The site on this target, a Rap1a immunity protein domain-containing protein from Thalassospira sp., posed a problem of mixed chemistry. Aromatic and aliphatic side chains lay close to hydroxyls, glutamates and exposed loop backbone, so a binder had to cover the nonpolar surface without leaving polar groups buried and unpaired. The starting binder was a nanobody (VHH) of 115 residues.

Target sequence: MKRLLCTILLSLVVLPSANADTGNDLLSMCSDSRDEAQLYCVTYINGIVDGLSIVPNKTFCAPTGVDWRQVRDISIEYINGLPEFRHVLAAILVNSAMTEAFPCQN

Starting binder sequence: QVQLQESGGGLVQAGGSLRLSCAVSGITIRNYLNYWYRQAPGKQRELVAIIFVLDYTDYADSAKGRFTISRDNTKNTVYLQMDNLKPEDTAVYYCNARIRGRDYWGQGTQVTVSS

All structures and outcomes here were computed, and none was measured in an assay. Numbering is sequential along each chain and follows no antibody scheme. Each step made changes to the baseline, the best binder up to that point, and was compared with it.

In the starting model, the binder's L33, Y35, L47, I50, F52 and Y56 covered a patch formed by the target's Y78, L82, F85, V88, I92 and L93. Binder V53 lay against target T59, S96 and T99, while binder Y32 and R100 met target E100.

In step 1, F52D+Y56I+R100N gave reason to expect much weaker binding. In CDR2, F52 had rested on the target's F85, V88, I92 and L93, and Y56 on I92, while R100 in CDR3 had formed a backbone hydrogen bond to target E100. The variant could not be placed reliably on the target. A carboxylate in place of a well-packed ring was a plausible cause, although the changes were not separated. The baseline was kept.

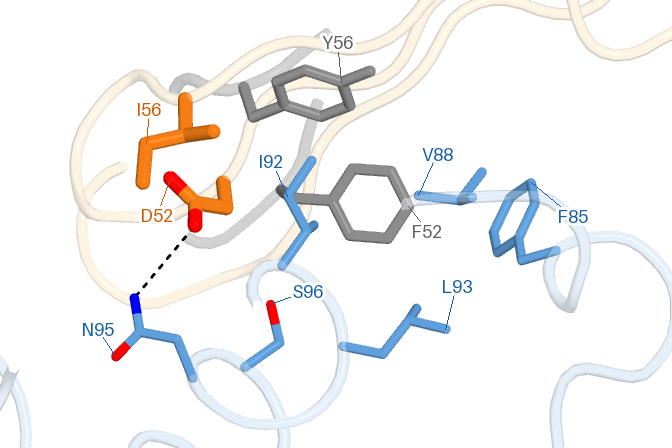
F52D and Y56I near the target's F85, V88, I92 and L93, with old side chains in gray, new ones in orange and target residues in blue. Here and below, any dashes link polar atoms that lie close in one sampled model; the description keeps to bonds found in a majority of the models.

Step 2, R30Y+Y32R+D58R, was predicted to disfavor binding strongly and was also discarded. In CDR1, R30 had made no persistent contact and Y32 had leaned on target E100, while D58 in CDR2 had hydrogen-bonded to target H87. Arginine at 58 reversed the charge and added bulk, but with no dependable model of the complex, the loss could not be assigned to any one change.

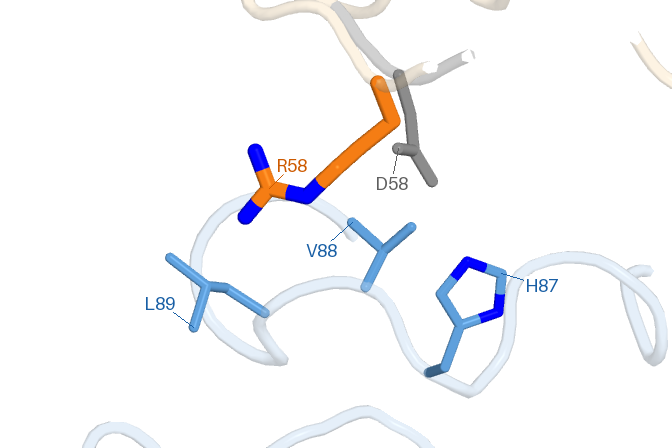
D58R beside the target's H87, V88 and L89.

Bearing I99R alone in step 3, the binder was predicted to bind far less strongly. This CDR3 isoleucine had only grazed target E100. An arginine might have paired with that glutamate, yet no convincing bound arrangement emerged. So slight an original contact did not explain the loss, and the isoleucine, which was retained, may instead have supported the loop's shape.

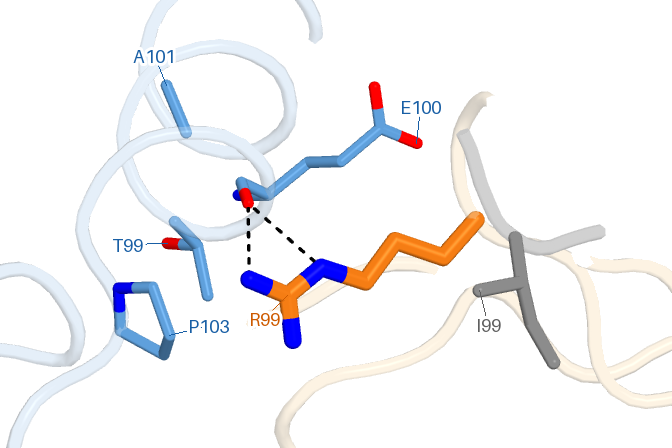
I99R near the target's T99, E100, A101 and P103.

The N31D+I50V+V53I variant of step 4 lost predicted affinity and was set aside. In CDR1, D31 settled against target T99, which N31 had only brushed. In CDR2, the shorter V50 still reached target F85, while the larger I53 kept target S96 and T99 but exchanged T59 for N95. Thinner packing at 50, crowding at 53 or the new charge could each have contributed.

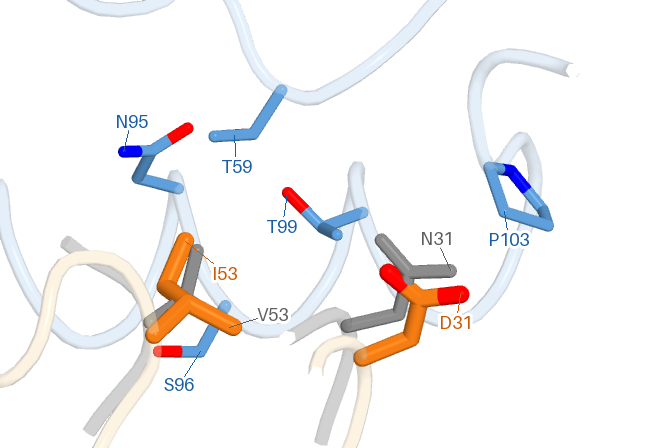
V53I and N31D with the target's T59, N95, S96, T99 and P103.

In step 5, L33V+V53P+R98K gave reason to expect stronger binding. P53 preserved the valine's contacts with target T59, S96 and T99, and its ring may have stiffened CDR2. The other changes reduced contact. V33 in CDR1 only skimmed target Y78 and S96, where the leucine had packed against Y78 and L82. K98 in CDR3 stayed on target L82 but lacked the arginine's salt bridge to E84 and hydrogen bond to the G81 backbone.

Elsewhere, binder R30 gained a hydrogen bond to the backbone of target K58 and contact with T59, and binder N31 reached target P103. Better seating of CDR1 may thus have outweighed the losses. All three changes entered the baseline.

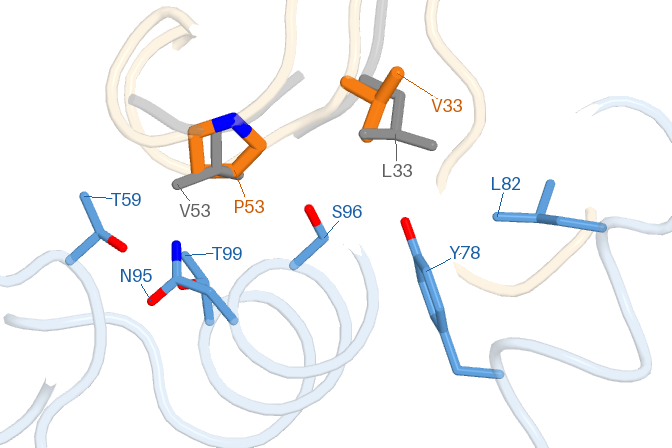
V53P and L33V with the target's T59, Y78, L82, S96 and T99.

Step 6, I29N+D58A+I99R, strongly disfavored binding in the prediction. Position 29 in CDR1 remained without a lasting contact, A58 traded the hydrogen bond to target H87 for packing on F85, and R99 lay against target E100 and P103. Binder N31 and R100 gained polar contacts, while N31 lost target P103 and binder K98 lost target L82. Because I99R had been damaging alone, it was the likeliest cause. The baseline did not change.

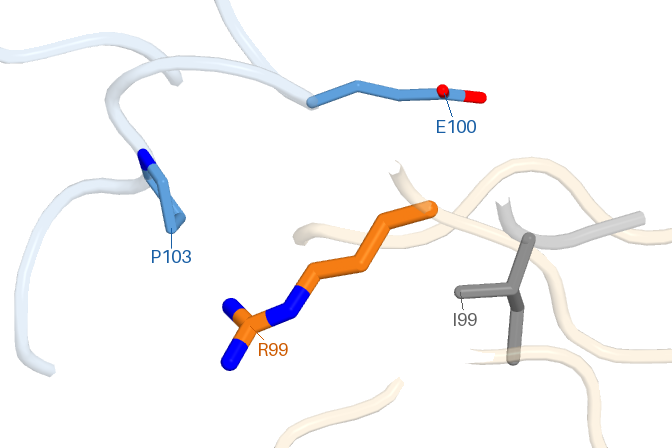
I99R beside the target's E100 and P103.

Bearing I29N+N34M+R100G in step 7, the binder was predicted to bind more strongly, and it shifted on the target. G100 gave up the arginine's packing on target E100 but was hydrogen-bonded to it backbone to backbone, an approach that glycine's small size and flexibility may have eased. N29 now lightly touched target P103 and C104, whereas position 34 in CDR1 made no regular contact before or after.

With the shift, binder V33 came to rest on target S96 and E100, binder N31 moved from target T99 to T59, and binder R30 lost its contacts. No change could be credited individually, and all three were carried forward.

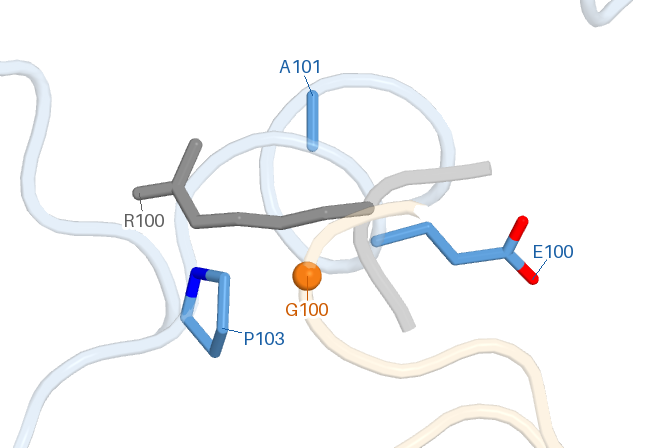
R100G near the target's E100, A101 and P103, with the old binder laid onto the new pose.

The T28P+L54I+Y56F variant of step 8 lost affinity in the calculation and was dropped. Position 28 remained peripheral, brushing target Q105 instead of N106, and F56 kept target I92 while adding V88. In CDR2, L54 had packed against target N57 and T59, but I54 only grazed I92 and N95. Binder N31 also left T59, so reduced coverage of that target loop may have accounted for the decline.

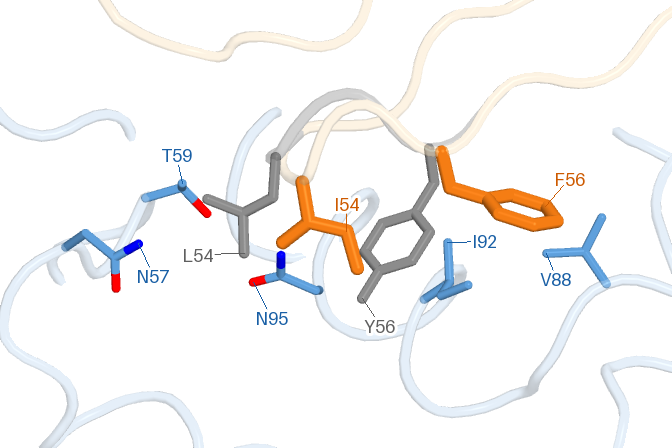
L54I and Y56F with the target's N57, T59, V88, I92 and N95.

In step 9, N31L+Y56R+Y59S gave reason to expect neither stronger nor weaker binding. L31 still lay on target T59, R56 still lay on target I92, presumably through its aliphatic stem, and S59 in CDR2 was as marginal to target F85 as the tyrosine had been. Binder L47 gained target E84, and binder D58 lost target V88. The three positions appeared tolerant, unless opposing effects had canceled, and the baseline stood.

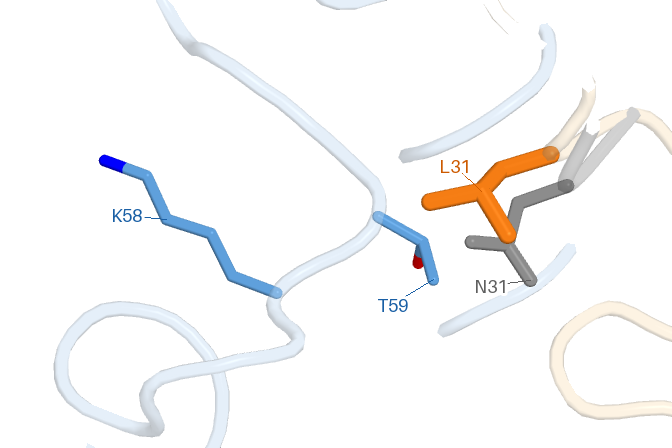
N31L beside the target's K58 and T59.

Step 10, Y35F+D58K+G100E, was computed to disfavor binding heavily, and it yielded no trustworthy complex. In the baseline, binder Y35 now hydrogen-bonded to target Y78 and E100, a role that phenylalanine, lacking the hydroxyl, could not fill. D58K removed the partner of target H87, and G100E put an acid where the binder's backbone met the target's own glutamate. Any of these could have been responsible, and none was kept.

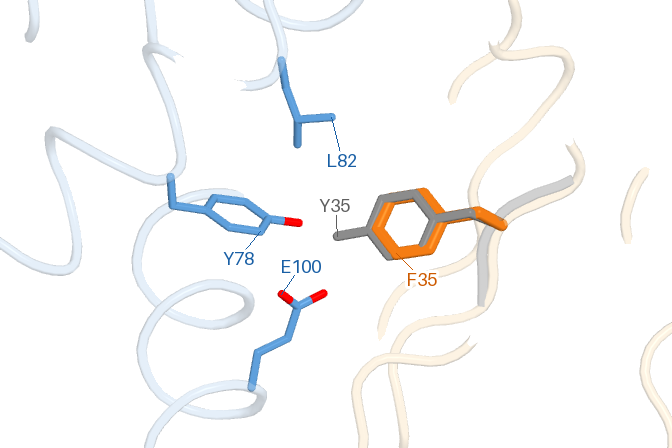
Y35F with the target's Y78, L82 and E100, the variant laid onto the earlier design's pose.

Bearing D58A alone in step 11, the binder was predicted to bind more strongly. The aspartate had hydrogen-bonded to target H87 but had also pressed against the nonpolar F85 and V88. Alanine retained only F85, and binder I50 gained contact with target L82. The hydrogen bond probably had not repaid the cost of shielding a carboxylate from water. D58A joined the baseline. With I29N also accepted, this further implicated I99R in step 6, although the background had since changed.

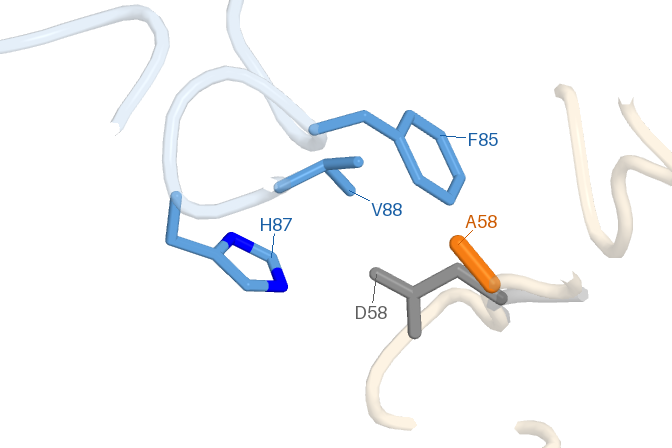
D58A with the target's F85, H87 and V88.

The I50E variant of step 12 lost much of its predicted affinity and was rejected. The isoleucine had packed against target L82 and F85. The glutamate kept F85 and hydrogen-bonded to target Y78, but it left L82 and brought a negative charge close to target E100. Repulsion and partial burial of that charge probably outweighed the new bond.

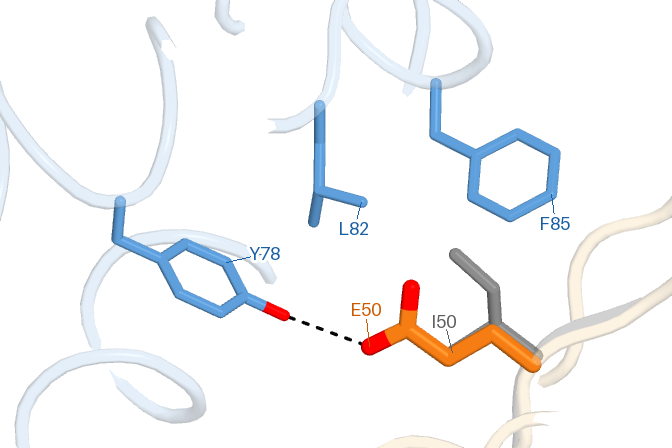
I50E with the target's Y78, L82 and F85.

In step 13, D103E gave reason to expect essentially unchanged binding. Neither acid at this CDR3 position made a sustained contact with the target, consistent with an extra methylene mattering little. The baseline kept its aspartate.

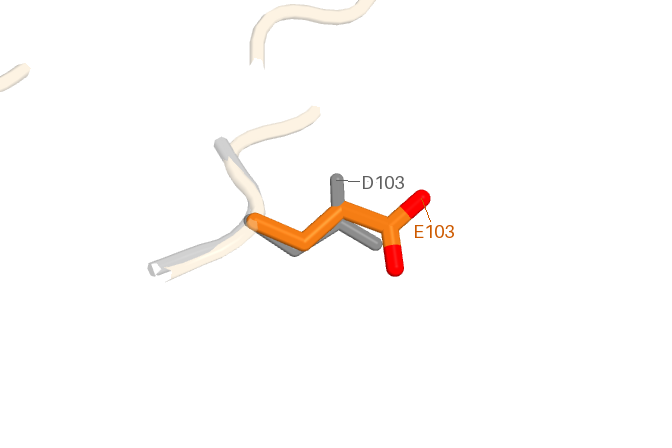
D103E, with no target residue close enough to be drawn.

Step 14, P53K, markedly disfavored binding in the model. The proline had fitted against target T59, S96 and T99, and with lysine the complex could not be modeled with confidence. A long, charged side chain probably did not suit that space, and any restraint the proline placed on the loop was also lost. P53 was retained.

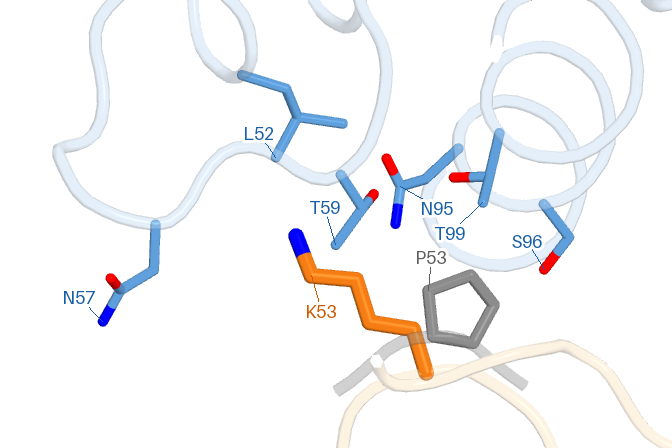
P53K near the target's N57, T59, N95, S96 and T99.

Bearing L54I+G100D+G101V in step 15, the binder was predicted to bind less strongly. Both CDR3 glycines had formed backbone hydrogen bonds with the backbone of target E100. Their replacements lost these, with D100 merely brushing target P103 and V101 packing against it. I54 again left target T59, this time for I92. Binder F52 and Y56 gained some packing, while Y35, P53 and I99 lost some. The missing backbone bonds offered a likely explanation, though not an isolated one, and the baseline was kept.

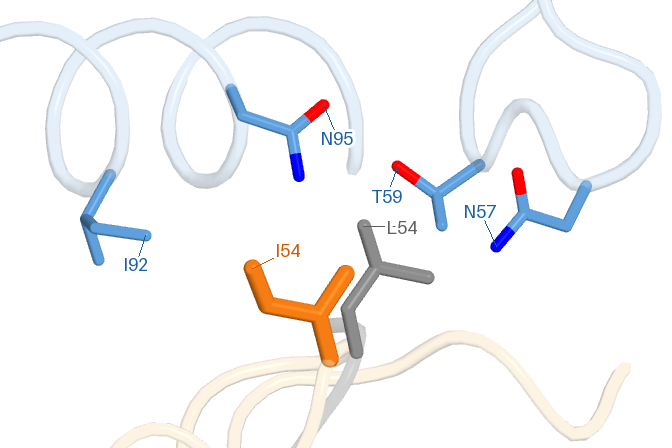
L54I with the target's N57, T59, I92 and N95.

The Y35H+I50V+Y59F variant of step 16 lost predicted affinity by a wide margin. The shorter H35 scarcely reached target Y78, L82 and E100 and made none of the tyrosine's hydrogen bonds. V50 kept target F85 but not L82, and position 59 stayed marginal. A new hydrogen bond from binder T28 to the backbone of target N106 apparently could not offset the looser central contacts. The variant was discarded.

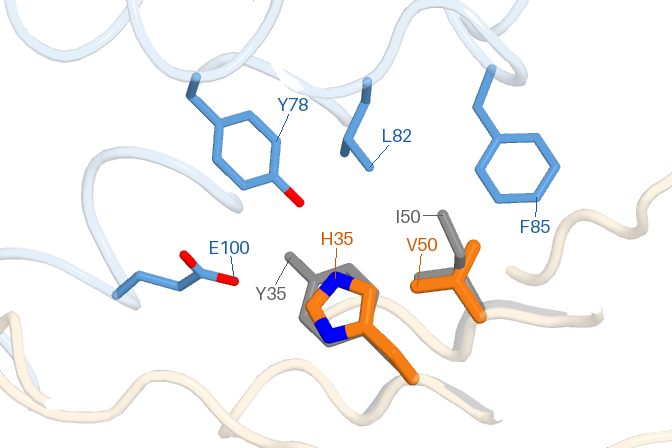
Y35H and I50V with the target's Y78, L82, F85 and E100.

In step 17, F52W+P53Q+G100D gave reason to expect much weaker binding. W52 kept target V88, I92 and L93, added F85 and hydrogen-bonded to Y78, while Q53 kept the proline's contacts and hydrogen-bonded to target S96. However, D100 again lost the backbone bond to target E100, binder Y35 lost its bond to the same residue, and binder V33 left target S96 and E100. The added bulk in CDR2, the acid in CDR3 or both may have unseated this region. None was adopted.

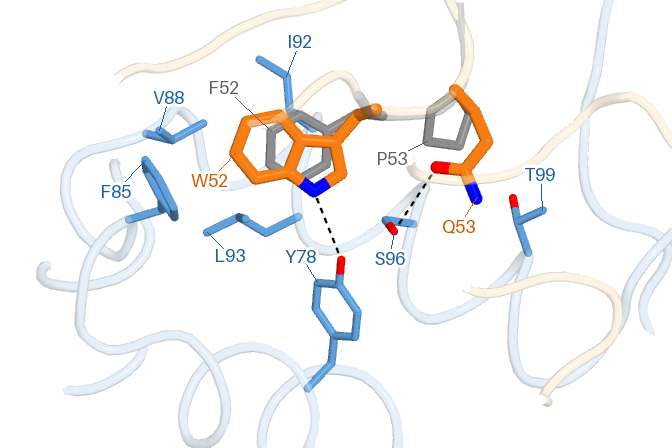
F52W and P53Q with the target's Y78, F85, V88, I92, L93, S96 and T99.

Step 18, N29T, was predicted to disfavor binding. In the baseline, N29 hydrogen-bonded to the backbone of target C104, whereas the shorter threonine held no stable contact. Binder Y32 and F52 gained packing on target P103 and S96, respectively, but binder N31 and L54 lost target T59, and binder G101 lost its bond to target E100. The asparagine, which was kept, therefore appeared to help position the binder as a whole.

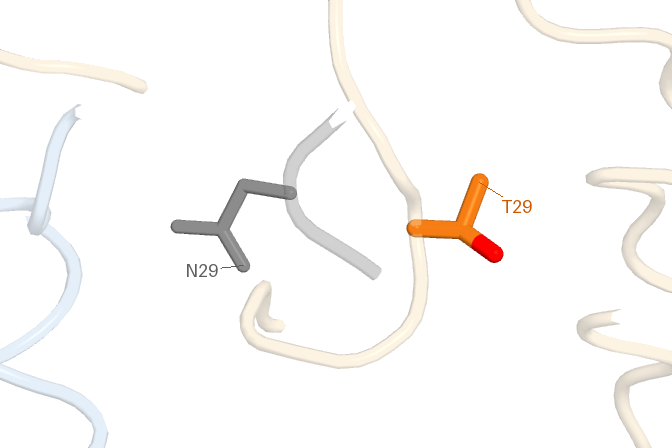
N29T, with the old binder laid onto the new pose and no target residue close enough to be drawn.

The best design overall was the baseline established in step 11, carrying I29N+L33V+N34M+V53P+D58A+R98K+R100G. Its interface was modeled with confidence, and its predicted binding was far stronger than that of the starting binder.

Final binder sequence: QVQLQESGGGLVQAGGSLRLSCAVSGITNRNYVMYWYRQAPGKQRELVAIIFPLDYTAYADSAKGRFTISRDNTKNTVYLQMDNLKPEDTAVYYCNAKIGGRDYWGQGTQVTVSS

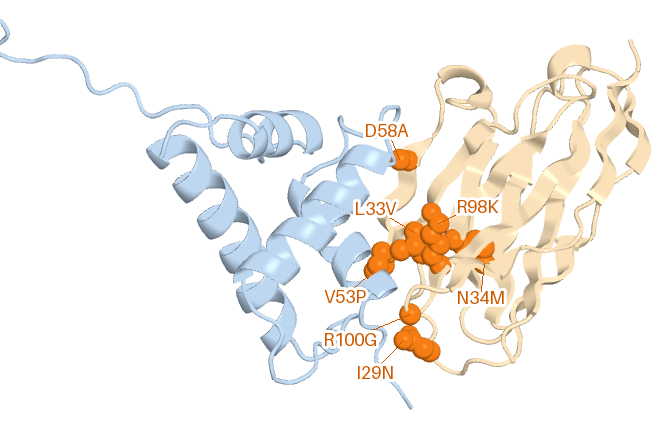
The whole final complex, with the target in pale blue, the binder in pale orange and the side chains that differ from the start as orange spheres.

The predictions favored nonpolar side chains over the target's L82, F85, V88, I92 and L93, supplied by binder L47, I50, F52 and A58, with Y56 at an apparently tolerant edge. They favored a compact residue such as proline at binder position 53, against target T59, S96 and T99, and leucine at 54 to reach T59. The favored polar anchors were uncharged: binder Y35 to target Y78 and E100, binder N29 to the C104 backbone, and glycines at 100 and 101 to the E100 backbone, with V33 and I99 packing nearby. Support for F52, L54, Y35 and the glycines came only from combined changes.

Single changes argued against glutamate at binder position 50, aspartate at 58, lysine at 53, arginine at 99 and threonine at 29. Combined changes also cautioned against acids at binder position 100, next to the target's glutamate. Overall, the predictions favored keeping charge off the nonpolar patch and preserving the close fit around target E100, even at the cost of a side-chain hydrogen bond or salt bridge elsewhere.